Biochemist: The target is a GrpB family protein with this sequence: MDPKEDGVSLERDPVWDDRYSSVRDRVVDASDDRLCDVFHVGSTAIPGVPGKPVLDVMPVYTTGAGMRAAADGLTAGEFEREHDADDTVVALRREPDHVVAVRMHTVDADQWRPILLFREYLADHPDAREEYARVKREAAAEHPDDMEAYTDAKFDVVRSLTEAAREAGYEDRLPSFAEGDQ

The starting design is a 73-residue minibinder: SDEERRRKIAELFALMGILNDDPDPPQIEPDDPELDAALDNFPLENITPESYRALARVARAARERYRARRRAR

A model of the two together, with the target as the first chain:
């Protein structure tokens, strides 16, 4: 591992919206009517928040079978499957200057709601975005080559902002999808 | 319950992983007794950076065992 190339970077690349749209189309093409929706999540989905060059794309499916069929379509191309469980598949496409992470979940999976909750809250709250960005920059400056210490330094603010989002009622605003039988 | 405990931990992994811009974050891996024991003992009532880091390390070790099992097939 090259820490300077694979370490924490807080630069924001304005082309992320275009990259997201391209990957979303690829995911839709690999999917059928069991796809509920595709979300742009993570740092590249939140204006003014710096992050490492990882594009996070999060499709949600009615069934595990639908999710796996889509994952098979993606990995027949340039994606590689990094994680595979009953309700979650993660597929990566590594580019020279960034990584595309397709984080696939079934509706009943527990992981996708808090990710959207955090995104929605920060999208509506400039002060929260500024606080989060400040903490990220400080953590990266203090711990440029230590991902665990970087994570530790952000731990409290992530939990505090997530609780604030729940107290503000953002969980009730998240999409509701019907579960499939397959 | 065990299901509810695992759900809360899965949520924590997902949130911390994606907010770290980590393309390969820790996750609950299947069929791993060492990870299962760590999940059962995780102090949900007092979650700290230290307890999270310890659990994340166990989960990453479980991922390496999972990948090794897949390569052997």

Where does it sit?

Structural biologist: Every structure and binding outcome here is computed rather than measured. The binder's first helix lies against the target's hydrophobic I115, F118 and V158. The following loop reaches target K52 and K136, while the third helix meets target E148, D152 and F155. We compare each variant with the reference, the best design so far.

Biochemist: Should I prioritize A14E/P49E when choosing which binders to make?

Structural biologist: No, predicted binding falls. In the first helix, E14 keeps alanine's contact with target Q111 and adds a hydrogen bond to target H105. In the third, E49 lies near target D156. Repulsion there may contribute, but the mutations' effects cannot be separated.

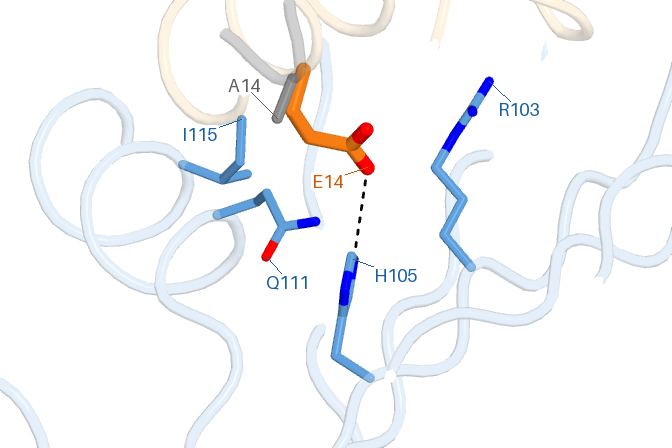
A14E near target H105, Q111 and I115, with the old side chain gray, the new one orange and target residues blue. These views use one predicted model apiece and draw its polar contacts as dashes; the text goes by what most predictions agree on, which may be fewer bonds.

Biochemist: Might L12D/E29T bind more poorly?

Structural biologist: Yes, poorer binding is expected. L12, in the first helix, only grazes target F155, whereas D12 forms a salt bridge with target R159. In the loop, T29 loses glutamate's hydrogen bond to target H83, a possible offsetting cost.

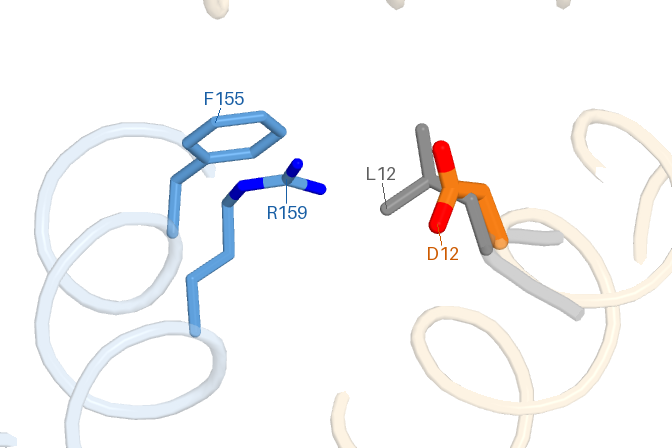
L12D beside target F155 and R159.

Biochemist: Does D21E disrupt association with the target?

Structural biologist: No, predicted association improves, and this becomes the reference. The loop aspartate forms a salt bridge with target K136 but sits near the target's negative D56. Glutamate keeps that bridge, adds another to target K154 and hydrogen-bonds to target Y150. Its extra methylene probably carries the charge away from repulsion and toward better partners.

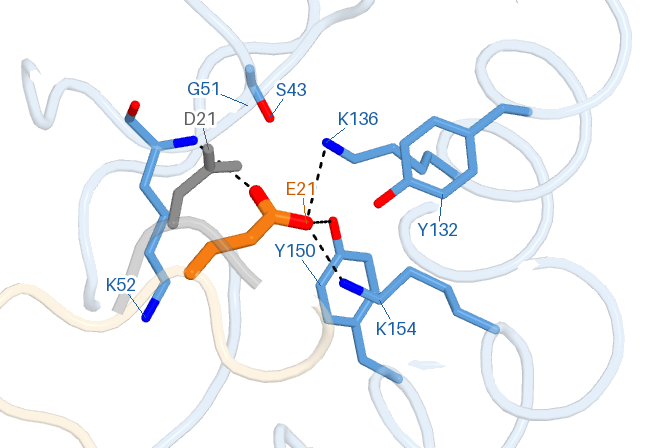
D21E among target K52, K136, Y150 and K154.

Biochemist: Should I prioritize R7I/Q27L/Y52Q?

Structural biologist: No, computed binding falls sharply. I7 rests on target D110, and L27 retains contact with target H83. In the third helix, Y52 covers target T151 and F155, while glutamine reaches only F155. Losing the aromatic ring is a plausible cause, though it is not isolated.

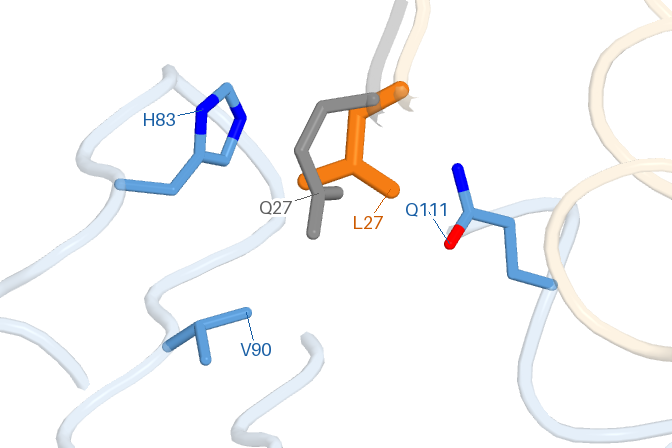
Q27L near target H83, V90 and Q111.

Biochemist: Might A14Y/I28H bind less well?

Structural biologist: Yes, weaker binding is predicted. Y14 extends alanine's packing to target F118 and T162, hydrogen-bonding to the latter. In the loop, H28 loses isoleucine's faint contacts with target H83 and Q111. These contacts don't readily explain the decline.

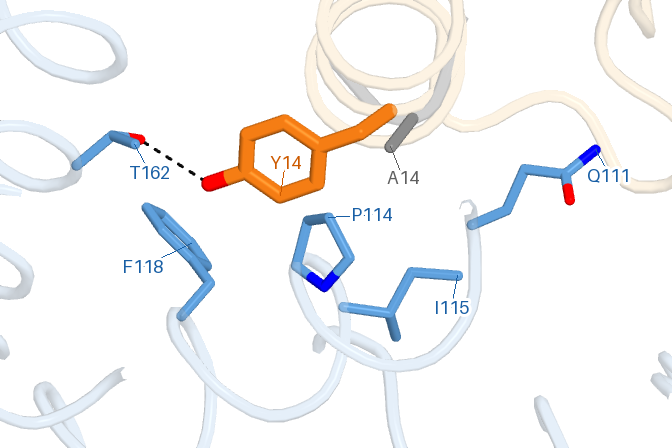
A14Y beside target P114, I115, F118 and T162.

Biochemist: Does A10Y disrupt association?

Structural biologist: Yes, severely, according to the prediction. A10 nestles against target D110 and Q111; tyrosine keeps only Q111, and binder R6 loses its salt bridge to D110. The bulky ring probably disturbs how the first helix sits.

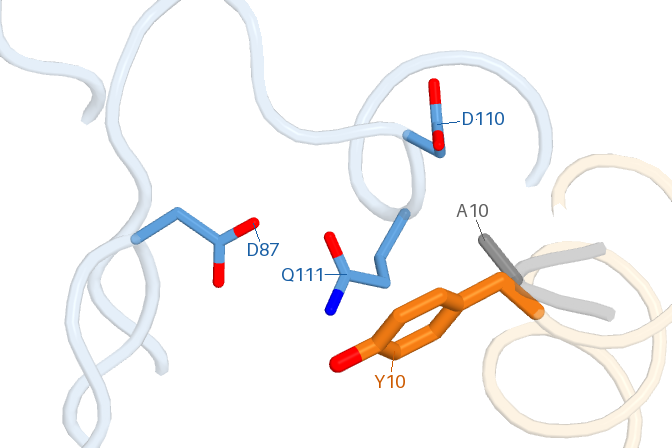
A10Y near target D87, D110 and Q111.

Biochemist: Does E21Q/Q27M deserve priority?

Structural biologist: No, modelled binding drops. Neutral Q21 still hydrogen-bonds to the backbone of target K52, but loses the salt bridges to target K136 and K154 and the bond to Y150. M27 adds contact with target T88, and the binder shifts. The missing charge is the likelier cause.

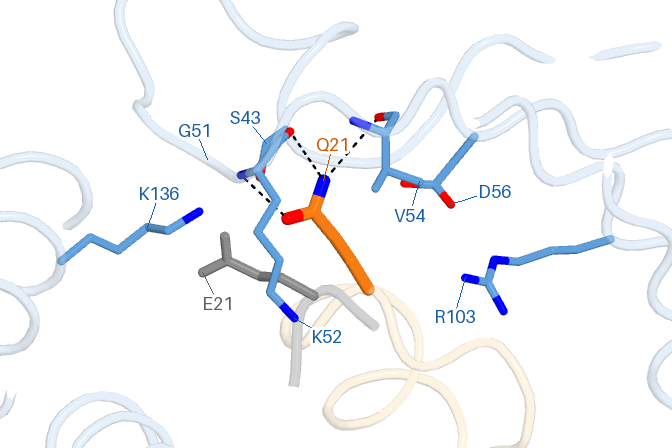
E21Q among target K52, V54 and K136.

Biochemist: Would you expect poorer binding from N20D/D24T/P49K?

Structural biologist: No, it is predicted to bind better, and all three mutations join the reference. N20, ending the first helix, hardly engages the target; D20 hydrogen-bonds to target T151 and pairs with target K154. T24 removes a negative loop charge beside target E82, and K49 adds contact with target D152. Each suggests better charge matching, but none earns individual credit.

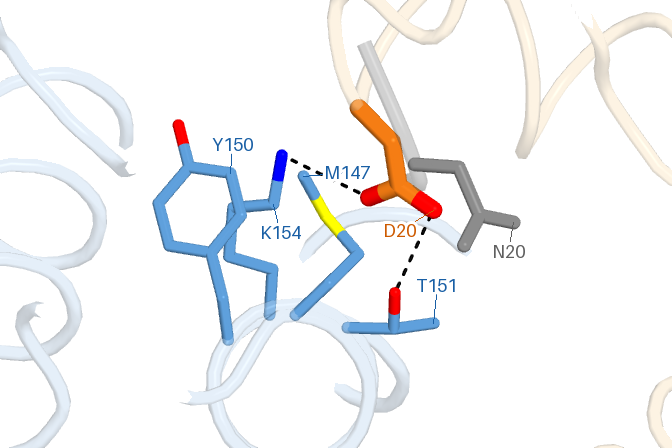
N20D beside target M147, T151 and K154.

Biochemist: Does E11Q/L19F disrupt association?

Structural biologist: Yes, predicted association weakens. Q11 replaces a like-charge encounter with target D110 by a hydrogen bond to its backbone, which looks helpful. F19 keeps leucine's contact with target F118 but trades V158 for I46 and Y132. Leucine may fit this hydrophobic patch better.

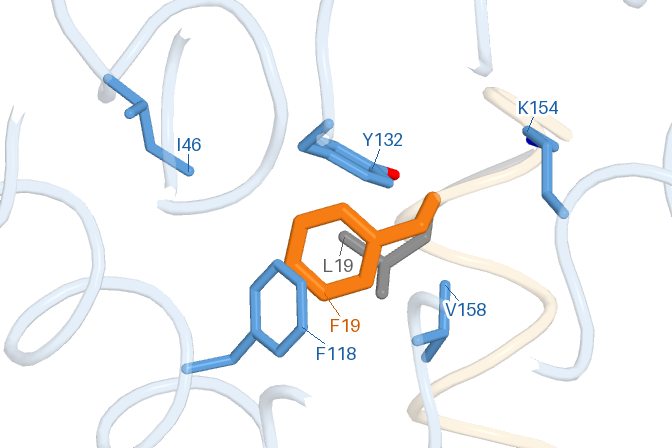
L19F among target I46, F118, Y132 and V158.

Biochemist: Should I put A14N/E29L/K49L high on my list?

Structural biologist: No, expected binding falls steeply. N14 adds a hydrogen bond to the backbone of target Q111, and L29 loses a marginal contact with target H83. L49 still touches target D152 and F155, but without a positive charge to complement that acidic surface. The contacts leave the size of the loss unexplained.

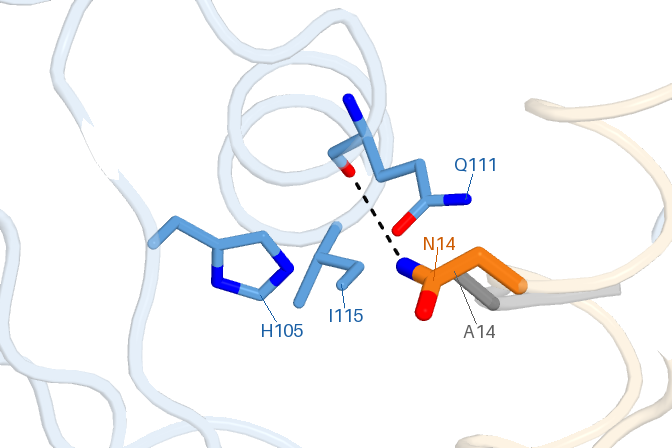
A14N near target H105, Q111 and I115.

Biochemist: Might D22Y/K49F bind more poorly?

Structural biologist: Yes, much poorer binding is expected. At position 22, the loop loses its backbone hydrogen bond to target R103, and binder D20 loses its bridge to target K154. F49 spreads onto target E148 and T151, but that extra packing apparently cannot compensate.

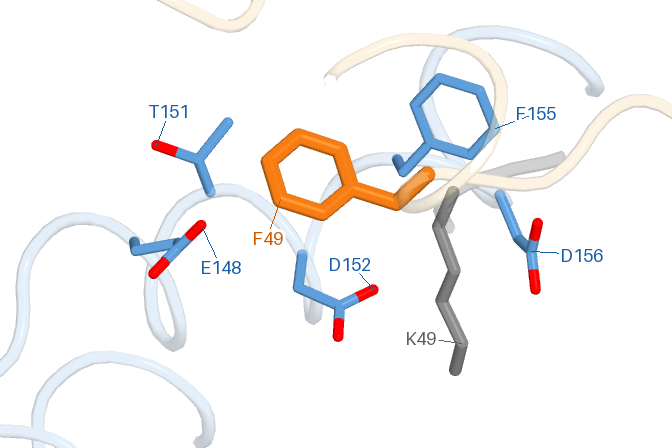
K49F against target E148, T151, D152 and F155.

Biochemist: Does R7E/R53H interfere with association?

Structural biologist: Yes, modelled association suffers. R7E turns a salt bridge with target D110 into a meeting of like charges. In the third helix, R53H replaces a salt bridge to target D152 with a hydrogen bond. Both plausibly reduce attraction to the target's acidic residues.

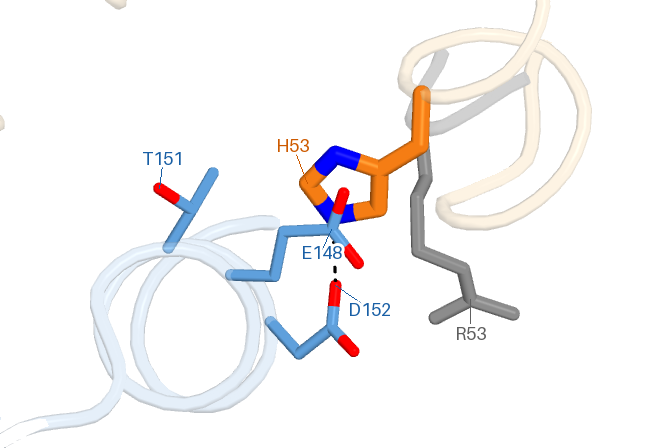
R53H beside target E148, T151 and D152.

Biochemist: Should I prioritize A14V/L19F/E21T?

Structural biologist: No, predicted binding is far weaker. V14 adds contact with target I115, and F19 again leaves target V158 for neighbors including I46 and Y132. Short, neutral T21 loses glutamate's links to target S43, Y150 and K136, probably a major part of the cost.

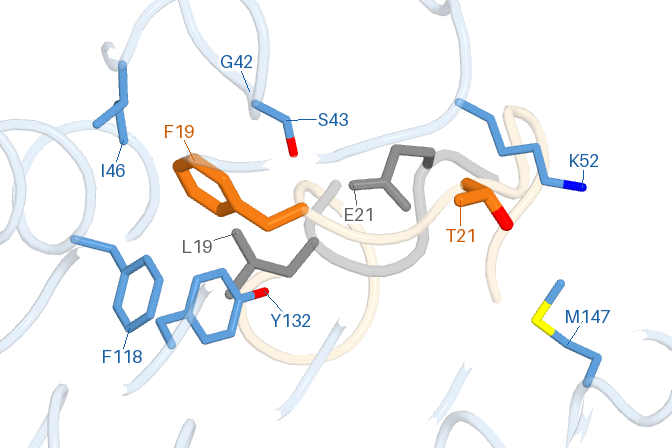
L19F/E21T among target S43, I46, K52, F118 and Y132.

Biochemist: Could L15D/M16F/Y52R bind less well?

Structural biologist: Yes, it is predicted to fare far worse, and it cannot be placed reliably, so its contacts are unknown. In the reference, L15 lies against target P114, I115, F118 and V158, while binder M16 and Y52 both touch target F155. Introducing charges onto these nonpolar surfaces is probably costly.

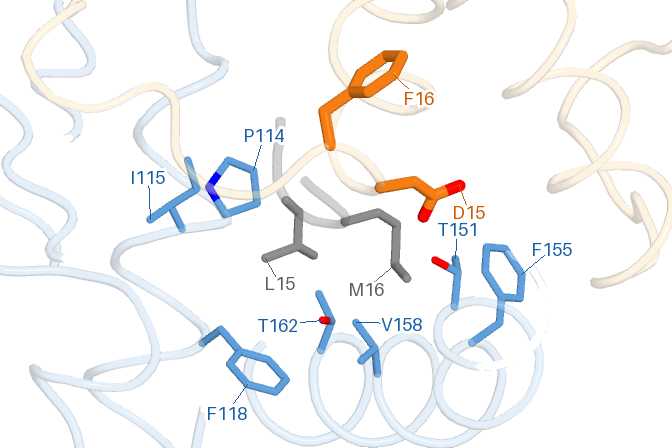
L15D/M16F, with the variant overlaid on the reference pose, near target I115, F118, F155 and V158.

Biochemist: Does D20M/P23R/E29H disrupt association?

Structural biologist: Yes, computed association is greatly weakened. M20 still touches target T151 but gives up the hydrogen bond there and the bridge to target K154. R23 loses proline's packing on target L92 and approaches the target's positive R94, while H29 makes no lasting contact. Poorer charge matching may explain this.

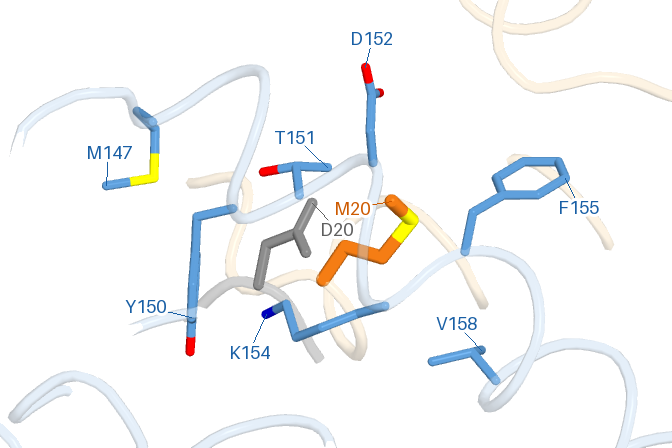
D20M near target T151, K154 and F155.

Biochemist: Should I prioritize I18V/Q27H?

Structural biologist: Yes, predicted binding rises, and this becomes the reference. In the first helix, the smaller V18 keeps isoleucine's contacts with target D56, R103 and I115. In the loop, H27 hydrogen-bonds to target H83, as glutamine does. These unchanged partners don't explain the gain.

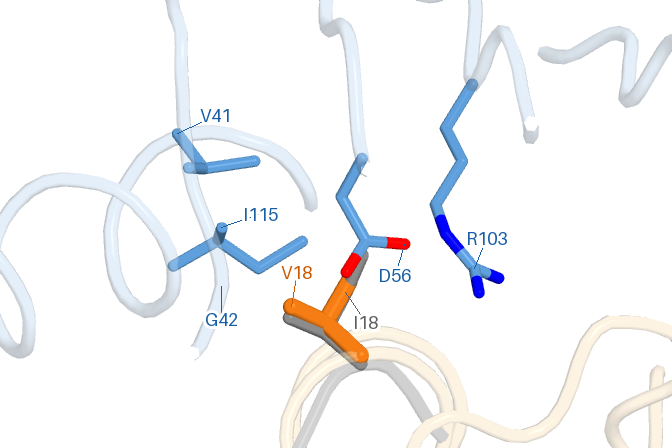
I18V among target V41, D56, R103 and I115.

Biochemist: Which design is best overall?

Structural biologist: The one carrying I18V/N20D/D21E/D24T/Q27H/P49K, with a confidently modelled interface and far better predicted binding than the start: SDEERRRKIAELFALMGVLDEDPTPPHIEPDDPELDAALDNFPLENITKESYRALARVARAARERYRARRRAR

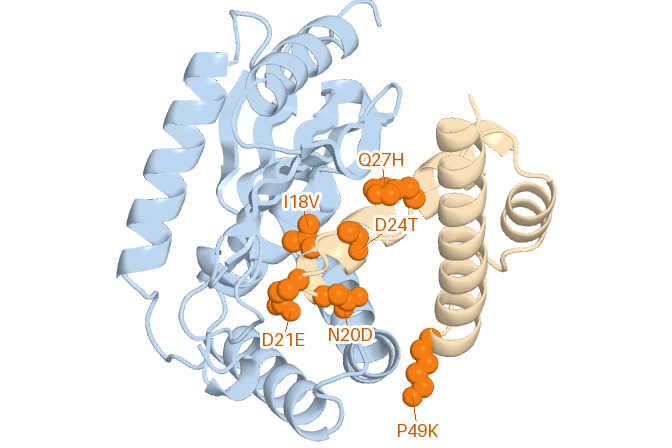
The final complex, with the target pale blue, the binder pale orange and side chains differing from the start as orange spheres.

Biochemist: What does this target want from a binder?

Structural biologist: The predictions most clearly favor glutamate at binder position 21, reaching target K136 and Y150. Most other preferences are inferred from combined mutations. They favor a nonpolar face of L15, M16, V18 and L19 against target I115, F118, F155 and V158, with the binder's aromatic Y52 also covering F155.

Around that core, they favor complementary charges: binder D20 by target K154, binder R7 by target D110, and binder K49 and R53 by target D152. The best loop keeps D22 and P23, with neutral T24 and hydrogen-bonding H27.

They argue against tyrosine at binder position 10 and, less certainly, against enlarging A14 or L19. Charges on the nonpolar face and neutral replacements for D20 or E21 also look best avoided.